# Designing a nanobody against a CREG-like beta-barrel protein

The target is a CREG-like beta-barrel domain-containing protein from leotiomyceta.

Target sequence, possibly one domain of the protein: MRLLAALSLLTTLTTSSSLPSPQHIFSNPSPDDSNTDYRIPTIHESAIQARRILSLETIGTLSTVFPSSHDSLSPSENRPSGLGGAPIGLMDYYGDCEPSTGNPTILAISIATSFKNVAAGSNITLSLRWHPQHGHPPSHAFHSAAALPRFSLIGHLEELDEDEVTKAGVAACFVKKHPDAAWWLPGNRIHESRWVRLVVEEVYWIGGFGDRAYIGWIPVEEWRNVTREEMERSKLPGEKTGWREWFGGGLGWEL

Starting nanobody, numbered sequentially along the chain: QVQLVESGGGLVQAGDSLRLACAASGITDSIKVMGWFRQAPGKEREYIARIGKSGMIAYYADSVKGRYTISRDNAKNTAYLQMNSLKPEDTANYYCAASLSYRARSRPEDYDYWGQGTQVTVSS

This is the structural model for those sequences.
């Protein structure tokens, strides 16, 4: 299958635009085609999988950059010297609370390092990976982390209007995924917090091994155009289809 | 119905620091984003930085990242631009801007209200 598709792709690639096909760039370079693979998903099919992962996961990694040490006299807490320009990744909650756009909702907490870095001018990326329900460590061949999809969302943060928060039920959506976040909602007495969205501008996707999955950029229009129906019909590697189909994602399958 | 008044400009030496302030008055509760732009003689207006109402979300033009810091004091309805390590090419008239939309970014047309400007001159 892959060898026949490669021959067809070679004739097609000679007529394409100034850039090579993303699959051509990220295909397994091995001349050994001993693998009899299933069809590599299209860019749109990969976008559907990415949007489904967004809807099912609850935690991602926010990546930011420390401000320049030459220019910063900022009173950061006990920060080691020389961190200017260093990247940092910190896990944080998100919610798929605006599924019509695919822009994840984040509860920005003013004392958190990620948002201190953004306030100092850092860009921000949200990265996700798919976690099948069966395991912590990806030690099994089927559930190897290297074979599972992961992706990064690059864009900018935008504060939500108070009307948007109230009408869209953002707090209820977010707390459904993160019940403990009820203590940190905007207006709480513990920490200053604010509802923001990541306005997604670029999507970098790793669907798995390059001979079995698409690896590359997903145009943001493909990301935005994914429908709820498409997401609900798709299946992720290692996903338990039976219990989800039986209750539409509810309970009562593996008692 | 929103008025913006910049202050803090002046003449400084290269390497010095300066802090600009932009005081907003009028119907200030509606201001979602405050920003700074600059314009040197004979040049187009250049985006510098912006900050959202919460003070938590700030962005900067690449030309000033690491040297400039924007902040906001909502009790005083004032945005600040701290400018460090100033260079002669930072010489410009600095304008404060305000937007009624959180979608405002780096384009002058994103902003609904403008101040009169404050001159910053950096000598070598």
């Amino acid at each position: 299958m892959r060898l026949l598709a490669a021959l067809s792709l070679l004739t097609t690639l000679t007529t394409s635009s100034s850039l090579p096909s993303p699959q051509h760039i990220f295909s397994n370079p091995s001349p050994d085609d001993s693998n009899t693979d299933y069809r590599i998903p299209t860019i749109h099919e990969s976008a559907i999988q990415a949007r489904r992962i967004l809807s099912l996961e609850t935690i991602g990694t926010l990546s930011t950059v420390f401000p320049s040490s030459h220019d910063s006299l900022s009173p950061s807490e006990n920060r080691p010297s020389g961190l200017g320009g260093a990247p940092i990744g910190l896990m944080d909650y998100y919610g798929d609370c605006e599924p019509s756009t695919g822009n994840p909702t984040i509860l920005a907490i003013s004392i958190a390092t990620s948002f201190k870095n953004v306030a100092a001018g850092s860009n921000i990326t949200l990265s996700l990976r798919w976690h099948p329900q069966h395991g912590h460590p990806p030690s099994h061949a089927f559930h190897s982390a290297a074979a599972l999809p992961r992706f990064s969302l690059i864009g900018h943060l935008e504060e939500l209007d108070e009307d948007e928060v109230t009408k869209a039920g953002v707090a209820a959506c977010f707390v459904k995924k993160h019940p403990d976040a009820a203590w940190w909602l905007p207006g709480n007495r513990i920490h200053e917090s604010r509802w923001v969205r990541l306005v997604v501008e670029e999507v970098y996707w790793i669907g798995g091994f390059g001979d079995r999955a698409y690896i590359g950029w997903i145009p943001v229009e493909e990301w935005r155009n994914v429908t709820r129906e498409e997401m609900e019909r798709s299946k992720l590697p290692g996903e338990k289809t039976g219990w989800r189909e039986w209750f539409g994602g509810g309970l009562g399958w593996e008692l | 119905q929103v008025q913006l008044v910049e202050s803090g400009g002046g003449l400084v030496q290269a390497g010095d620091s300066l802090r600009l302030a932009c005081a907003a008055s009028g119907i200030t509760d509606s201001i979602k984003v405050m920003g700074w732009f600059r314009q040197a003689p004979g040049k187009e207006r250049e985006y510098i930085a912006r900050i959202g109402k919460s003070g938590m979300i700030a962005y900067y033009a690449d030309s000033v990242k690491g040297r400039y810091t924007i902040s906001r004091d909502n009790a005083k309805n004032t945005a600040y631009l701290q400018m460090n390590s100033l260079k002669p090419e930072d010489t410009a008239n600095y304008y404060c801007a305000a937007s009624l939309s959180y979608r405002a970014r780096s384009r002058p047309e994103d902003y609904d209200y403008w101040g009169q400007g404050t001159q910053v001159t950096v000598s070598s």

All structures and binding outcomes described here are predicted by computation, not measured.

1. What happens when the binder changes from G to R at position 52, in CDR2? Result: The variant scores far below the starting design, which remains the reference. G52 only grazes target E159, and with arginine no reliable bound arrangement emerges. A positive charge might seem to suit the nearby glutamate, but there is probably too little room for so long a side chain.

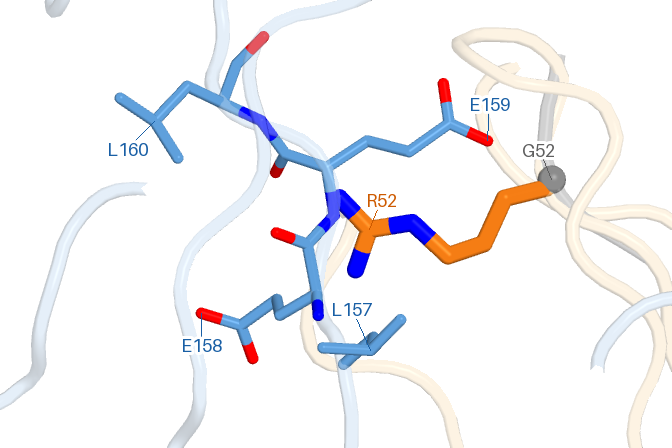
G to R at position 52, laid onto the earlier design's pose, with the old side chain gray, the new one orange and target L157, E158, E159 and L160 blue. The close-ups each come from a single predicted structure, whose polar contacts are dashed; the description keeps to bonds found in a majority of the models.

2. How does R to K at position 103, in CDR3, fare? Result: This is a better predicted binder and becomes the reference. R103 sits near the like charge of target R197. K103 still has that neighbor but adds a salt bridge to target E158, which plausibly offsets the repulsion.

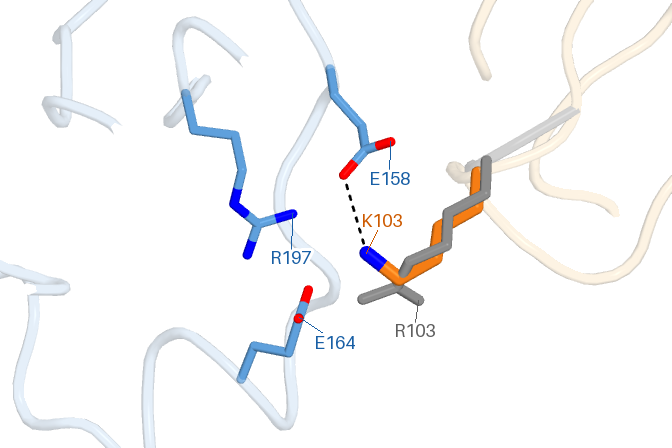
R to K at position 103, with target E158, E164 and R197.

3. What does G to K at position 52 do? Result: It gives a far poorer predicted binder and is dropped. The glancing contact with target E159 gives way to a complex that cannot be modelled with confidence. Lysine behaves like arginine here, again suggesting limited space.

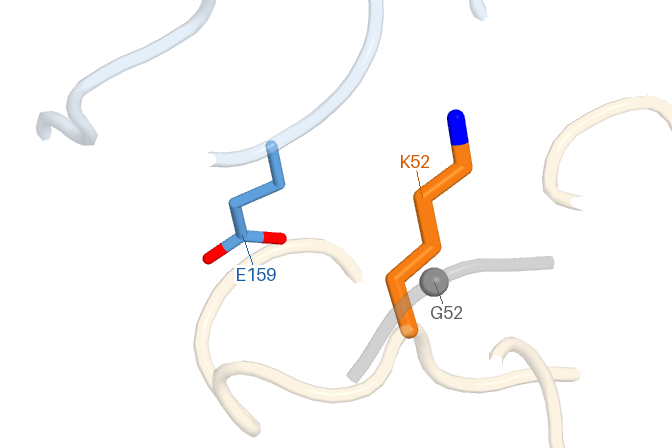
G to K at position 52, beside target E159.

4. What follows from pairing S to R at position 54, in CDR2, with R to E at position 105, in CDR3? Result: The pair scores far below the reference. S54 hydrogen bonds to target E159, including through the backbone, and rests against target R194, while R105 lies on target H156 and forms a salt bridge with E201. The variant has no dependable placement. Crowding at 54 or charge repulsion at 105 could be responsible, but this round cannot separate them.

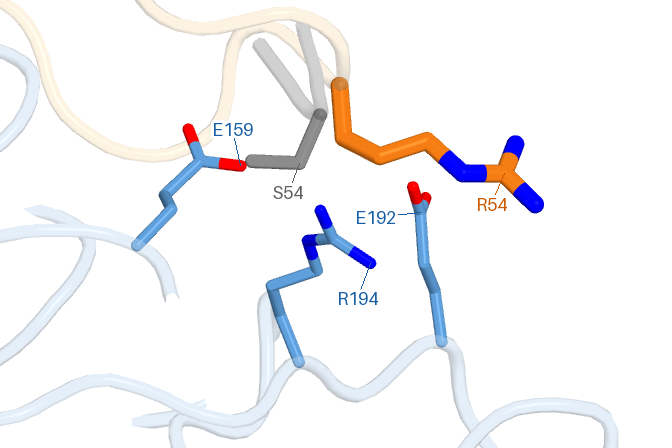
S to R at position 54, laid onto the earlier design's pose, with target E159, E192 and R194.

5. How does G to A at position 52 compare? Result: It scores about level with the reference, so glycine stays. Alanine makes fuller contact with target E159, while binder A58 loses its contact with target A119. The position appears to tolerate a methyl group without profiting from it.

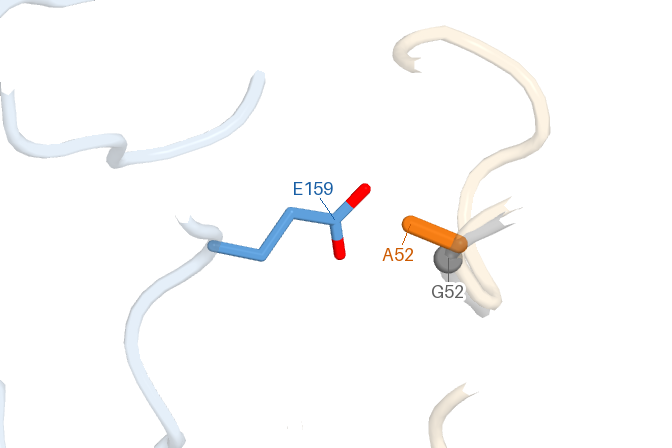
G to A at position 52, beside target E159.

6. What is the effect of I to L at position 57, in CDR2? Result: Leucine makes a poorer predicted binder and is not kept. I57 sits against target L157, E159 and V196, whereas L57 trades the nonpolar V196 for the charged E158. Binder K65 gains a hydrogen bond to the backbone of target G121, but binder S54 loses its backbone hydrogen bond to E159. Since the two side chains are the same size, branching probably matters.

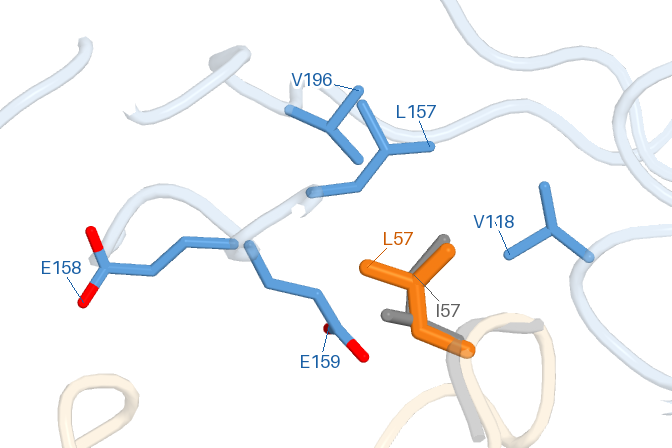
I to L at position 57, with target V118, L157, E158, E159 and V196.

7. What happens with G to V at position 52 plus Y to H at position 102, in CDR3? Result: The design falls far below the reference. V52 presses against target E159. Y102 lies along target E159, L160 and D161, while H102 gives up L160 and hydrogen bonds to D161. Binder I57 exchanges target E159 for V118, and binder S54 loses its backbone bond to E159. Either substitution could account for the decline.

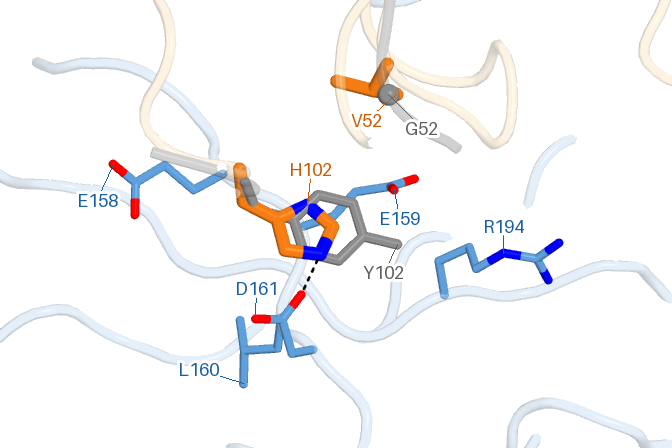
Y to H at position 102 and G to V at position 52, with target E159, L160, D161 and R194.

8. How does Y to W at position 102 fare? Result: Tryptophan yields a far poorer predicted binder, so tyrosine stays. The larger ring keeps the contacts with target E159, L160 and D161 and even adds a hydrogen bond to D161. These contacts do not explain the loss.

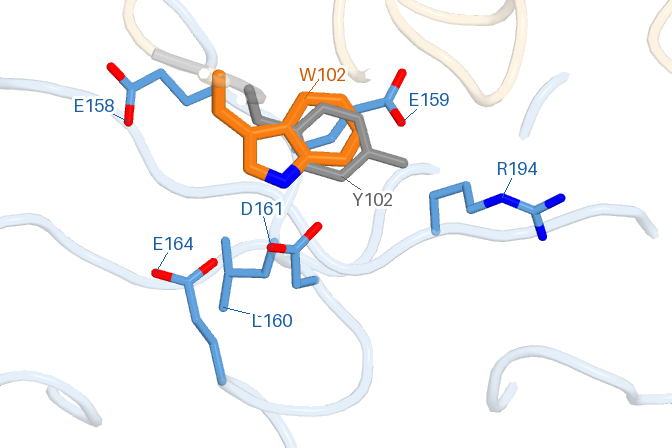
Y to W at position 102, with target E159, L160, D161 and E164.

9. What comes of G to A at position 55 together with Y to R at position 59, both in CDR2? Result: The combination scores far below the reference. Beforehand, G55 brushes target E159, and Y59 leans on target H156 and hydrogen bonds to the backbone of L157. Afterward, the binder's placement is uncertain. The loop may need glycine's flexibility, or arginine may fit badly, but neither is tested alone.

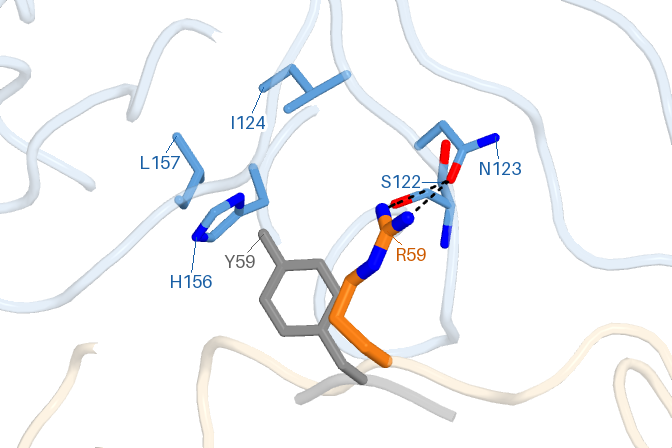
Y to R at position 59, with target S122, N123, I124, H156 and L157.

10. What about I to F at position 57 with R to G at position 105? Result: This is a far poorer predicted binder, and the reference stands. F57 retains target L157, E159 and V196 and also reaches A108 and V118, but binder S54 loses its backbone bond to E159. G105 gives up both the contact with target H156 and the salt bridge to E201. Either set of losses might outweigh the added packing.

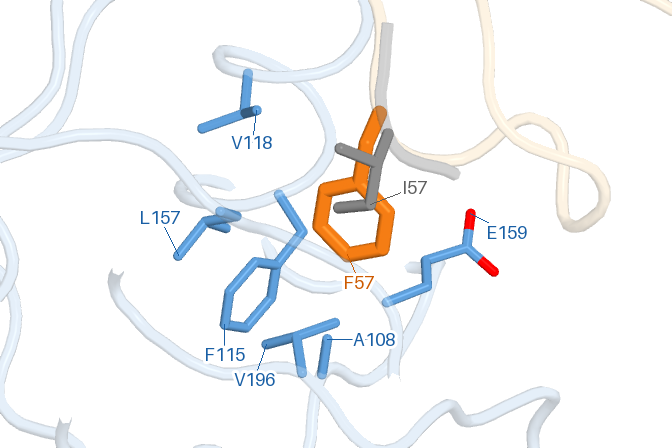
I to F at position 57, with target A108, V118, L157, E159 and V196.

11. How does I to F at position 57 fare alongside D to Q at position 112, in CDR3? Result: It scores far below the reference. F57 adds target A108 to isoleucine's contacts, and the backbone bond from binder S54 to target E159 disappears again. Neither residue at 112 engages the target consistently. Phenylalanine is therefore the likelier cause, though an indirect effect from 112 remains possible.

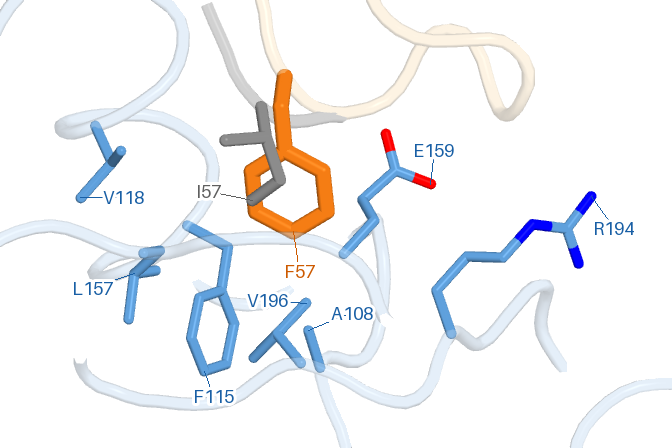
I to F at position 57, with target A108, L157, E159, R194 and V196.

12. What follows from Y to S at position 59 with Y to F at position 102? Result: The pair scores above the reference and replaces it, with K103 carried along. S59 relinquishes target H156 and L157, while F102 keeps tyrosine's contacts with target E159, L160 and D161. Elsewhere, binder K53 gains a backbone hydrogen bond to E159, and binder M56 gains contact with target F115 and a backbone-to-backbone bond with A119. Binder A58 loses its packing against A119. CDR2 may be settling more snugly, but neither substitution can be credited alone.

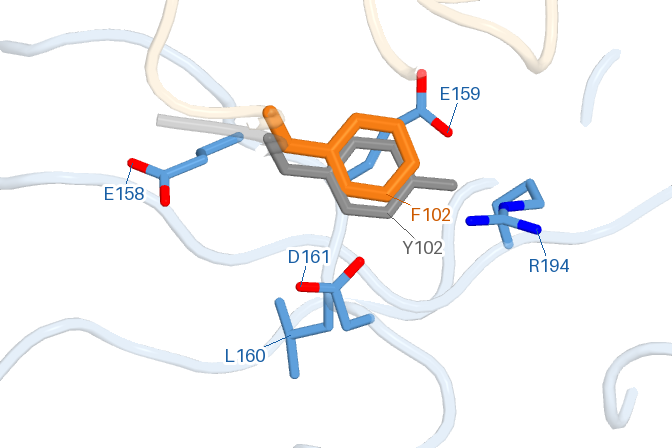
Y to F at position 102, with target E158, E159, L160, D161 and R194.

13. What happens with M to W at position 56, in CDR2, plus K to S at position 103? Result: The variant is a poorer predicted binder and is set aside. W56 keeps methionine's contacts with target A108, I109, S110, F115 and R194, reaches E192 and S193, and hydrogen bonds to E192, but loses the A119 backbone bond. S103 avoids the like charge of target R197, yet has only a backbone hydrogen bond to E158 in place of the salt bridge. Binder I57 also loses contact with E158. Both substitutions may contribute.

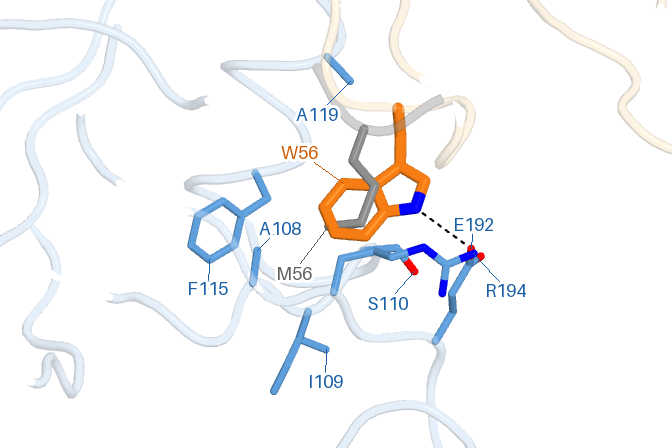
M to W at position 56, with target A108, F115, A119, E192 and R194.

14. What does F to M at position 102 do? Result: Methionine scores far below the reference. It still touches target E159 and D161 but misses L160. Binder M56 loses target F115 and the A119 bond, and binder I57 loses target E158, although framework Y60 gains a hydrogen bond to the A119 backbone. The flat phenyl ring may help seat the wider interface in a way a flexible chain cannot.

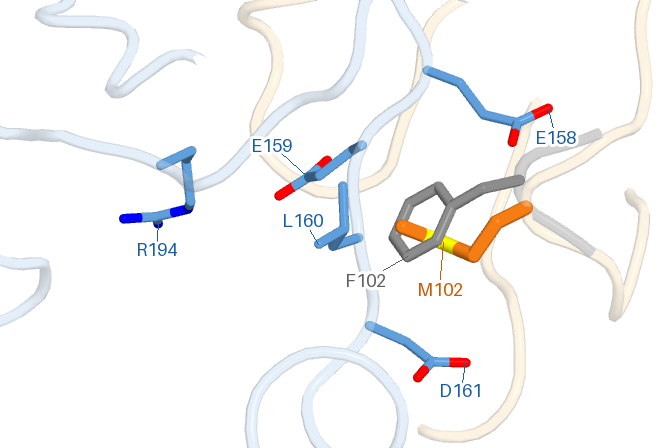
F to M at position 102, with target E158, E159, L160 and D161.

15. How does A to H at position 58, in CDR2, compare? Result: A far poorer predicted binder emerges, so alanine stays. A58 lightly touches target V118, A119 and G121, and with histidine no convincing complex is found. The ring is probably too bulky this close to the end of the target helix.

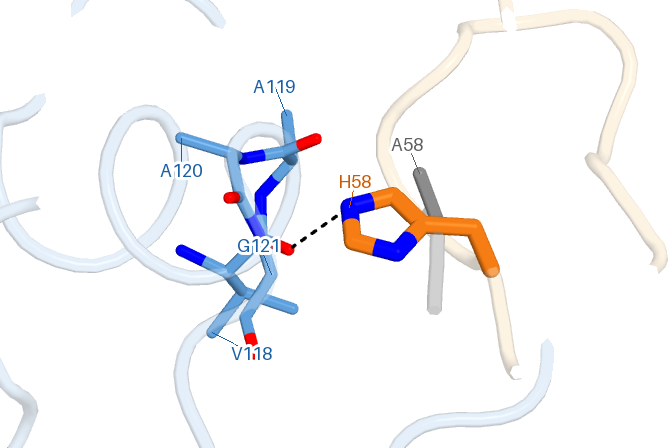
A to H at position 58, with target V118, A119, A120 and G121.

16. What is the effect of M to V at position 56? Result: Valine scores far below the reference. It preserves the backbone bond with target A119 but loses the packing against A108, I109, S110, F115 and R194. Binder A58 regains A119, while binder K53 loses its backbone bond to target E159. Valine is hydrophobic, but apparently too short to reach the patch that methionine covers.

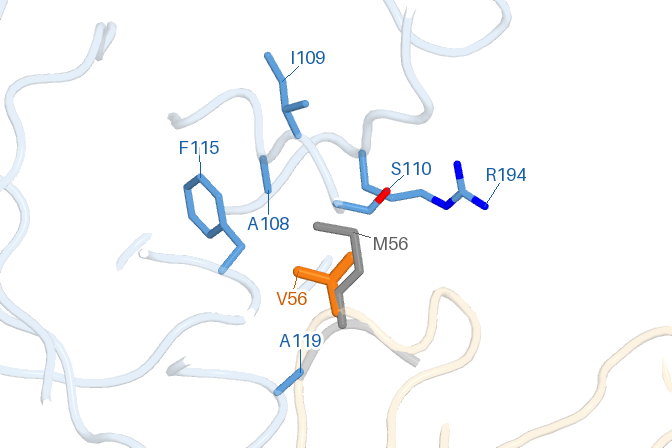
M to V at position 56, with target A108, I109, S110, F115, A119 and R194.

The best design overall comes from round 12. It carries Y to S at position 59, Y to F at position 102 and R to K at position 103, and is a better predicted binder than the start, with a confidently modelled interface.

Final sequence: QVQLVESGGGLVQAGDSLRLACAASGITDSIKVMGWFRQAPGKEREYIARIGKSGMIASYADSVKGRYTISRDNAKNTAYLQMNSLKPEDTANYYCAASLSFKARSRPEDYDYWGQGTQVTVSS

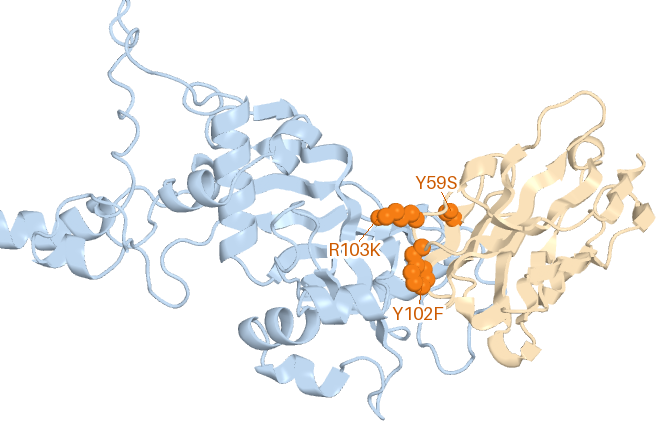
The whole final complex, with the target pale blue, the binder pale orange and side chains that differ from the start as orange spheres.

The predictions favor a binder that fits closely along target residues L157 to D161. Binder K53 and S54 hydrogen bond to E159, I57 rests on L157 and E158, and F102 covers E159 to D161. Around them, positive side chains suit the acidic surface, with binder K32, K103 and R105 pairing with target D161, E158 and E201, respectively. Binder position 56 favors a long, flexible, nonpolar side chain that reaches the patch around target A108 and F115. Position 102 does best with phenylalanine or tyrosine, and the ring at 59 is dispensable, at least alongside F102.

The predictions also favor keeping binder positions 52 and 58 small. They argue against lysine or arginine at 52, valine at 56, leucine and probably phenylalanine at 57, histidine at 58, and tryptophan or methionine at 102. Extra contacts alone do not ensure better predicted binding, and every variant that loses the backbone bond between binder S54 and target E159 scores below its reference.